# Strand and helix contacts of a minibinder against a DUF2794 protein

A tyrosine on one of the target's strands met the starting binder in two ways: its backbone paired with the binder's first strand, and it also hydrogen-bonded to the third helix. The target was a DUF2794 domain-containing protein from Alphaproteobacteria, possibly a single domain of it, and the binder was an 80-residue minibinder.

Target sequence: MSQVSNPKKSRRPLYFTRSELGLILAAYSARVAAGEWRDYALDHLTGSAAFSIFRHTHETPVYVIEKQQRHHKERPQFILRDNKRVLCKATMVQDVINHFDKLPRLISG

Starting binder: MVRIRISVDDIFAEAIMEDDRVTLIIRENDRETVYEFDIDEVINKEKLKEKLGLDFSEDIDKEIKKFLDSIKYIVYIQNQ

Modelled complex:
């Protein structure tokens, strides 16, 4: 095998759209007002964007809302997960957020 | 504390938002550059551009600007 092509040279980080991020932040803010969630991280990687929710800084996220698009020709998928498993997958962020809104609140702890 | 991060090619950038301050860390290979902003500088695009300069290739600079626009949007949304 002679020359290896570099198809990844033009790949750029994946972002949530403003609409997607606005919906995520609104859902997050509603639960922050109820208590314990103080920290979050937003990651932009090739093929993936993630909104990670923390109870305390430097701990493992309690929940992650992730957008995945492996190829630019595919529709993105949205994933809600905790540290154990995928809780929801959908093609629209609102469906993940609807599932997220039904989760038990963490602030009672 | 809010952390916003990107990875593009060999460049990693992280903005750490805490209190009224934003710390932007840009790492390229073994090089690390740290910038500090107050939150008003992040909201005001002209002040943000003045501090950053243009130390990157055109393509990477475009991605950093998109990253900074994302940060501004988060700050704007959270202050409504």
């Amino acid at each position: 095998m002679s020359q290896v092509s570099n198809p990844k040279k033009s790949r750029r980080p994946l972002y949530f759209t403003r609409s997607e991020l606005g919906l995520i932040l609104a859902a997050y803010s509603a639960r922050v007002a109820a208590g314990e969630w103080r920290d979050y991280a937003l990651d932009h990687l090739t093929g993936s964007a993630a909104f990670s929710i923390f109870r305390h800084t430097h701990e493992t996220p309690v929940y992650v809302i992730e957008k995945q698009q492996r190829h630019h020709k595919e529709r993105p998928q949205f994933i809600l997960r905790d540290n154990k498993r995928v809780l929801c997958k959908a093609t629209m962020v609102q469906d993940v957020i609807n599932h997220f809104d039904k989760l038990p609140r963490l602030i009672s702890g | 504390m809010v952390r916003i991060r990107i990875s593009v090619d060999d460049i990693f950038a992280e903005a750490i938002m805490e209190d009224d301050r934003v710390t932007l860390i840009i790492r390229e290979n073994d090089r690390e550059t740290v910038y500090e902003f107050d939150i008003d500088e992040v909201i005001n695009k002209e002040k943000l551009k003045e501090k950053l300069g243009l130390d990157f290739s055109e393509d990477i600079d475009k991605e950093i600007k998109k990253f900074l626009d994302s940060i501004k949007y988060i700050v704007y949304i959270q202050n409504q």

All structures and effects on binding were computed, not measured. Each candidate carried substitutions in the parent, the best binder so far, and these were kept only where stated.

## The first strand and the neighbouring helix

R5M+F67H lowered predicted affinity sharply. Binder Met5 kept the backbone pairing with target Leu42 and His44 but lost arginine's salt bridge to Asp43. Binder His67 lost phenylalanine's marginal contact with target Tyr15 and His44. Either change could have been responsible.

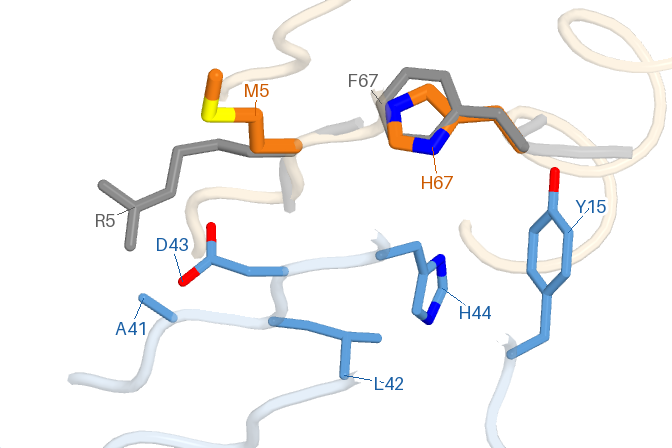
R5M+F67H near target Tyr15, Asp43 and His44, with old side chains gray, new ones orange and target residues blue. Only one of the repeated predictions is pictured each time, with dashes for its possible hydrogen bonds; some don't hold up in repeat predictions, and the text doesn't count them.

V2W+K66V came out far behind in the prediction. Binder Trp2 and Val66 still lay against target Tyr40 and Tyr15, respectively, while binder Met1 lost a backbone hydrogen bond to target Asp39. The bulky tryptophan may have disturbed the strand's end, but its effect was not isolated.

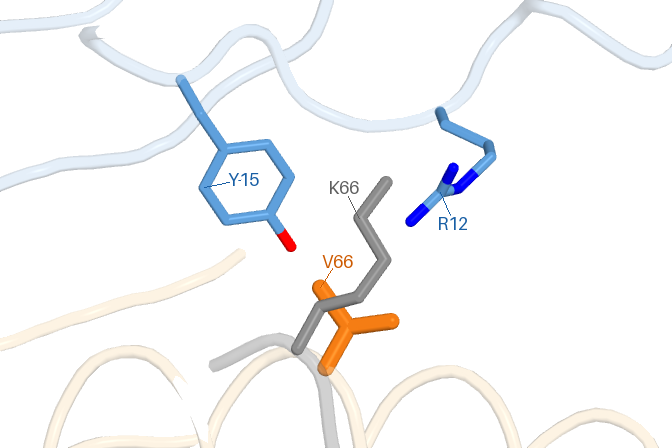
K66V beside target Arg12 and Tyr15.

## The far end of the third helix

With I74L+Q78L, the modelled interface deteriorated. Binder Ile74 had rested on target Leu21, and binder Gln78 had hydrogen-bonded to target Tyr40, whereas both leucines only grazed the surface. Leucine's side chain cannot form that bond, which may explain part of the loss.

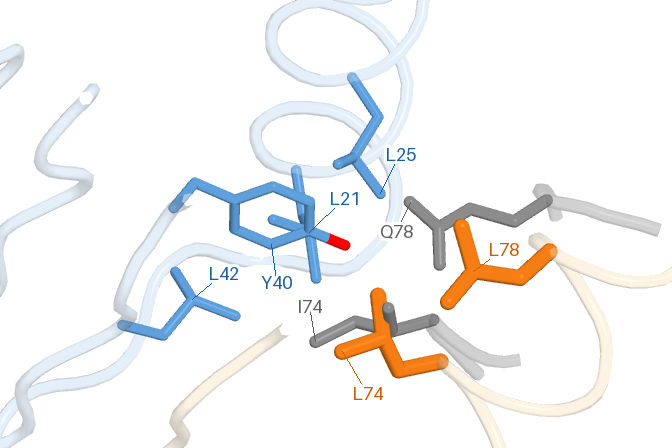
I74L+Q78L with target Leu21, Leu25, Tyr40 and Leu42.

F67L+Y73Q left predicted affinity essentially unchanged. Like tyrosine, binder Gln73 hydrogen-bonded to the backbone of target Arg18 and lay against Arg18 and Leu21, suggesting that a ring was dispensable there. Binder Leu67 made no lasting contact, but phenylalanine had made little.

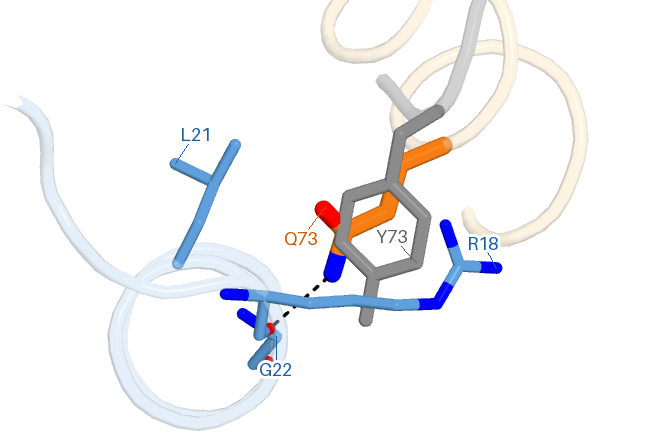
Y73Q beside target Arg18, Leu21 and Gly22.

The predicted effect of D59M+Y73E was neutral. Binder Met59 gave up aspartate's salt bridge to target Arg12. Binder Glu73 formed one with target Arg18 but lost tyrosine's hydrogen bond and its contact with Leu21, so gains and losses may have cancelled.

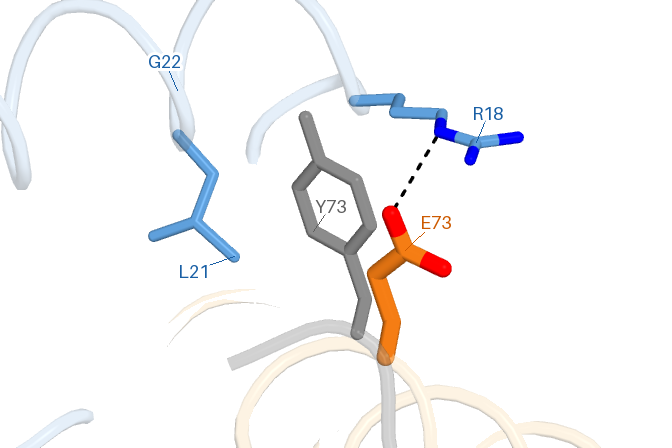
Y73E with target Arg18, Leu21 and Gly22.

## The middle of the strand and the helix above target Leu21

R5E+V8T finished about level with the parent in the prediction. Binder Glu5 put a like charge near target Asp43, yet kept the strand pairing and added a backbone hydrogen bond to His44. Binder Thr8 met target Pro13 as valine had. The salt bridge at binder position 5 therefore appeared nonessential.

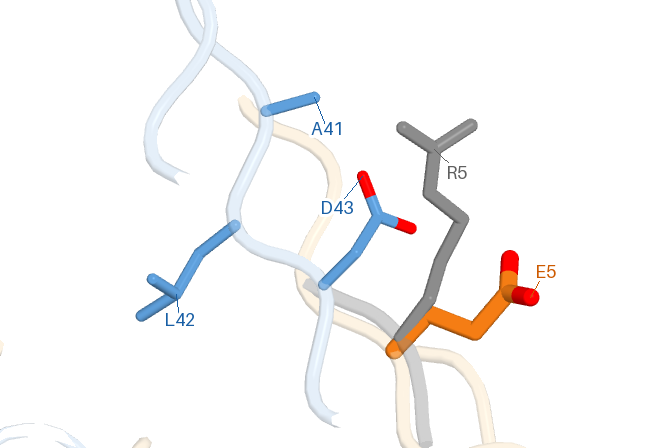
R5E opposite target Ala41, Leu42 and Asp43.

Predicted affinity fell with R5N+Y73H. Binder Asn5 replaced the salt bridge to target Asp43 with a hydrogen bond. Binder His73 hydrogen-bonded to target Arg18 but no longer reached Leu21. Similar losses had been tolerated separately, so the contacts did not clearly explain the decline.

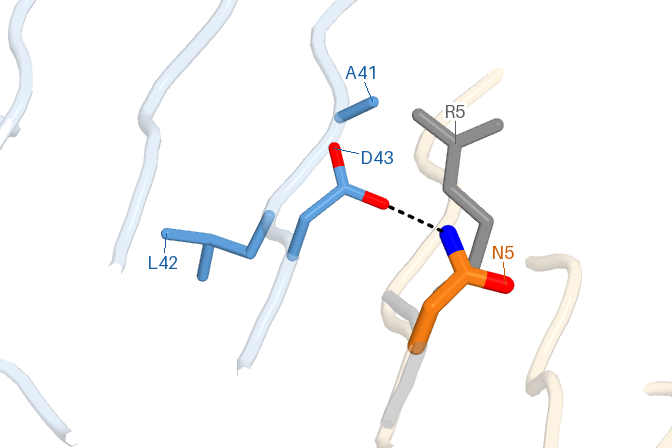
R5N opposite target Ala41, Leu42 and Asp43.

I6T+Y73F came out ahead in the prediction and became the parent. Binder Phe73 stayed against target Arg18 and Leu21 without tyrosine's hydrogen bond, while binder Thr6 only brushed target His44, where isoleucine had packed. A nonpolar ring may suit the leucine and the arginine's aliphatic stem, but no new contact accounted for the gain, and neither substitution was tested alone.

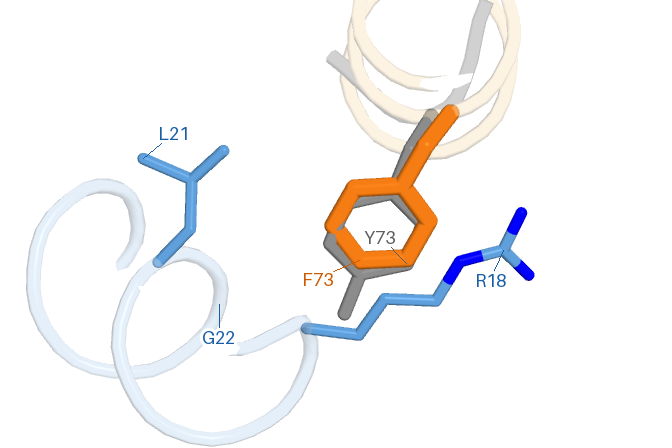
Y73F beside target Arg18, Leu21 and Gly22.

R5P+T6S had a strongly negative predicted effect, and the binder could not be placed reliably on the target. Proline lacks the amide hydrogen that binder Arg5 contributed to pairing with target Leu42 and His44, so a disrupted strand was the likely cause. The role of binder Ser6 remained unknown.

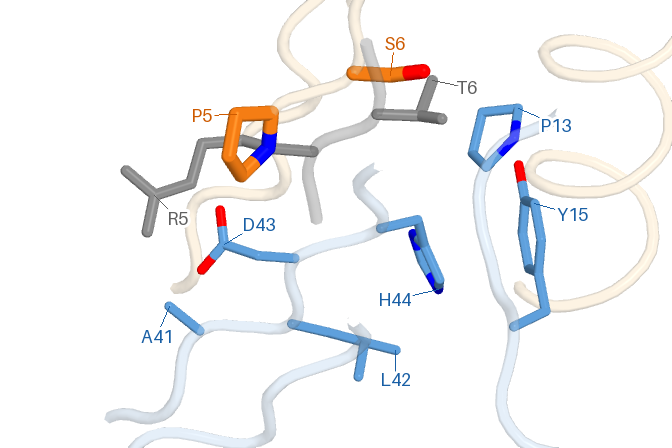
R5P+T6S laid onto the parent's pose, near target Pro13, Tyr15, Leu42 and His44.

The modelled interface improved with S7Q+I74V, and both substitutions were carried forward. Binder Gln7 lost serine's backbone pairing with target His44, and the smaller binder Val74 only skimmed target Leu21. Elsewhere, binder Asp9 gained a salt bridge to target Arg12, and binder Phe73 reached target Gly22. The benefit may thus have come from a small resettling of the binder.

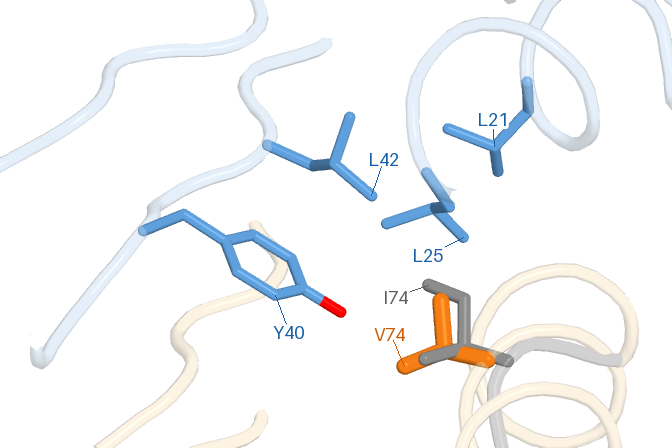
I74V among target Leu21, Leu25, Tyr40 and Leu42.

## The last turns of the helix

F73K+I77V fell behind the parent in the prediction. Binder Lys73 hydrogen-bonded to the backbone of target Phe16 but lost the ring's contacts with Leu21 and Gly22. Binder Val77 kept isoleucine's contact with target Leu25 and added Gly22. Placing a positive charge against target Arg18 was a plausible cost.

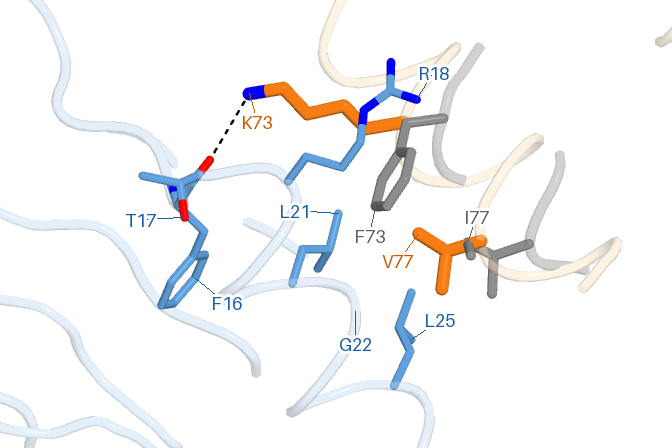
F73K+I77V with target Phe16, Arg18, Leu21, Gly22 and Leu25.

Predicted affinity rose with E36V+Q78E, which became the parent. Binder Gln78 had by then been only loosely in touch with target Tyr40. Glutamate packed against that tyrosine, hydrogen-bonded to it and formed a salt bridge with target Arg38, whose backbone also paired with binder Met1. Charge complementarity was a likely contributor, although binder position 36, which had no stable target contact, could have acted indirectly.

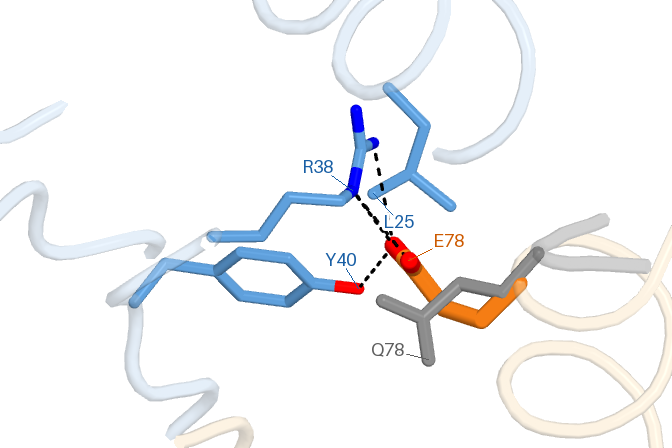
Q78E near target Leu25, Arg38 and Tyr40.

## The helix face at target Tyr15 and the start of the strand

V2I+S70Q made no appreciable difference to the prediction. Binder Ile2 sat on target Tyr40 as valine had. Binder Gln70 kept serine's contact with target Tyr15, reached Leu21, and hydrogen-bonded to His44 and the Phe16 backbone. The cost of burying a flexible polar side chain may have offset these additions.

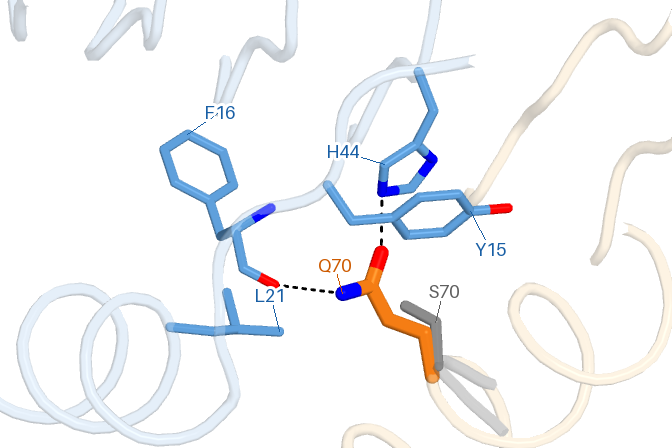
S70Q among target Tyr15, Phe16, Leu21 and His44.

With K66Y+F67M, the modelled interface deteriorated severely. Binder Tyr66 still lay against target Tyr15, but binder Met67 lost the backbone hydrogen bond that phenylalanine had made to it in the parent. Binder Ser70 also lost that tyrosine, and binder Asp59 lost its salt bridge to target Arg12, suggesting a shifted helix.

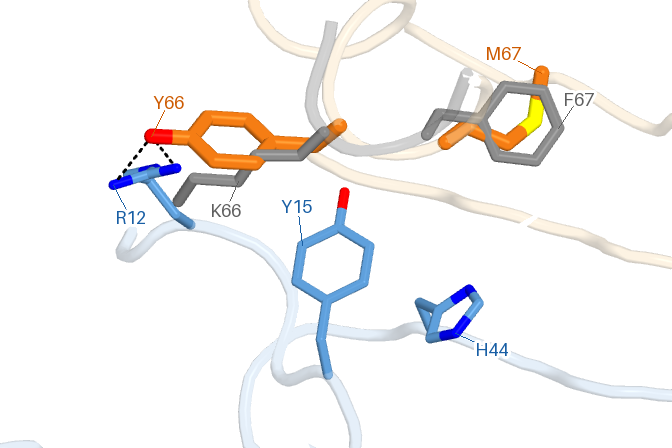
K66Y+F67M near target Arg12, Tyr15 and His44.

K62E+S70Q held predicted affinity steady. Binder position 62 had no stable target contact with either charge. Binder Gln70 again hydrogen-bonded to target His44, while nearby hydrogen bonds were both gained and lost, apparently without net benefit.

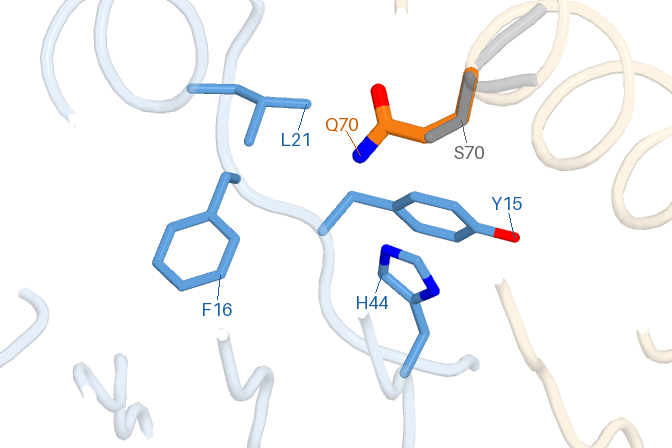
S70Q with target Tyr15, Phe16, Leu21 and His44.

V2I+I43M roughly matched the parent in the prediction. Binder Ile2 preserved the contact with target Tyr40, and binder position 43 stayed out of the interface, consistent with two conservative changes.

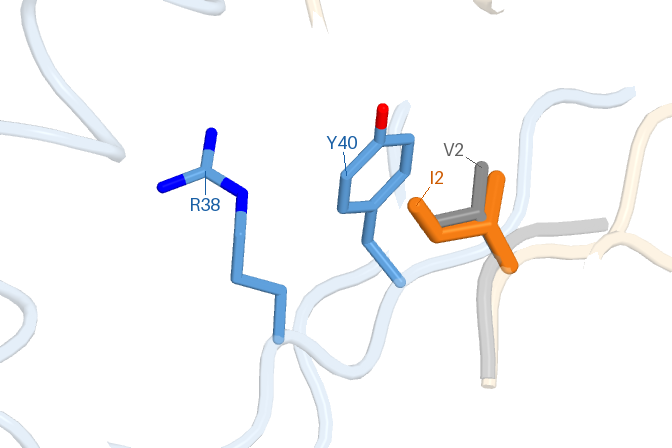
V2I beside target Arg38 and Tyr40.

Predicted affinity fell steeply with F67P+I77L. Binder Pro67 lost the backbone hydrogen bond to target Tyr15, and binder Leu77 scarcely reached target Leu25, where isoleucine had packed. Proline probably distorted the helix, though the poorer fit of leucine may have contributed.

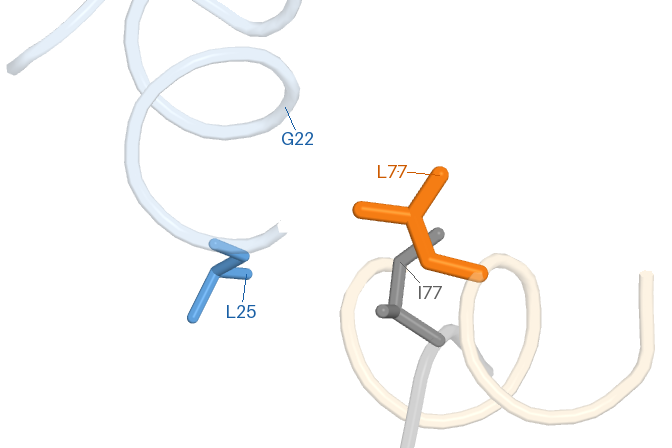
I77L beside target Gly22 and Leu25.

## The whole interface

The best design combined I6T+S7Q+E36V+Y73F+I74V+Q78E. It came out far ahead of the starting binder in the prediction, with a confidently modelled interface.

Final binder: MVRIRTQVDDIFAEAIMEDDRVTLIIRENDRETVYVFDIDEVINKEKLKEKLGLDFSEDIDKEIKKFLDSIKFVVYIENQ

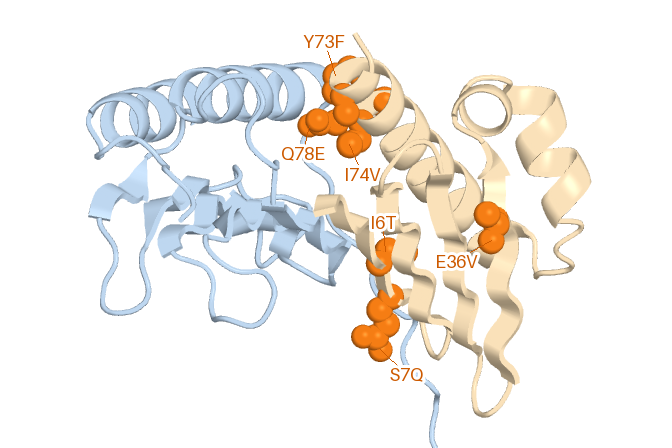
The final complex, with the target pale blue, the binder pale orange and side chains that differ from the start as orange spheres.

The predictions favored a binder strand whose positions 1, 3 and 5 paired with the target backbone from Arg38 to His44. Valine or isoleucine at binder position 2 covered target Tyr40, and binder Ile4 covered target Leu42. At binder position 5, an intact backbone seemed to matter more than charge.

Along the helix, the favored design placed acidic binder Asp59 and Glu63 at target Arg12, and binder Lys66, Phe67 and Ser70 around target Tyr15. Nonpolar binder Phe73 and Ile77 met target Leu21 and Leu25, with a small valine at binder position 74, and acidic binder Glu78 engaged target Arg38 and Tyr40.

The predictions argued against proline in either the strand or the helix. They also disfavored candidates with tryptophan at binder position 2, methionine or asparagine at 5, valine or tyrosine at 66, histidine or methionine at 67, lysine or histidine at 73, or leucine at 74, 77 or 78. Because substitutions came in pairs, each of these individual preferences remained an inference.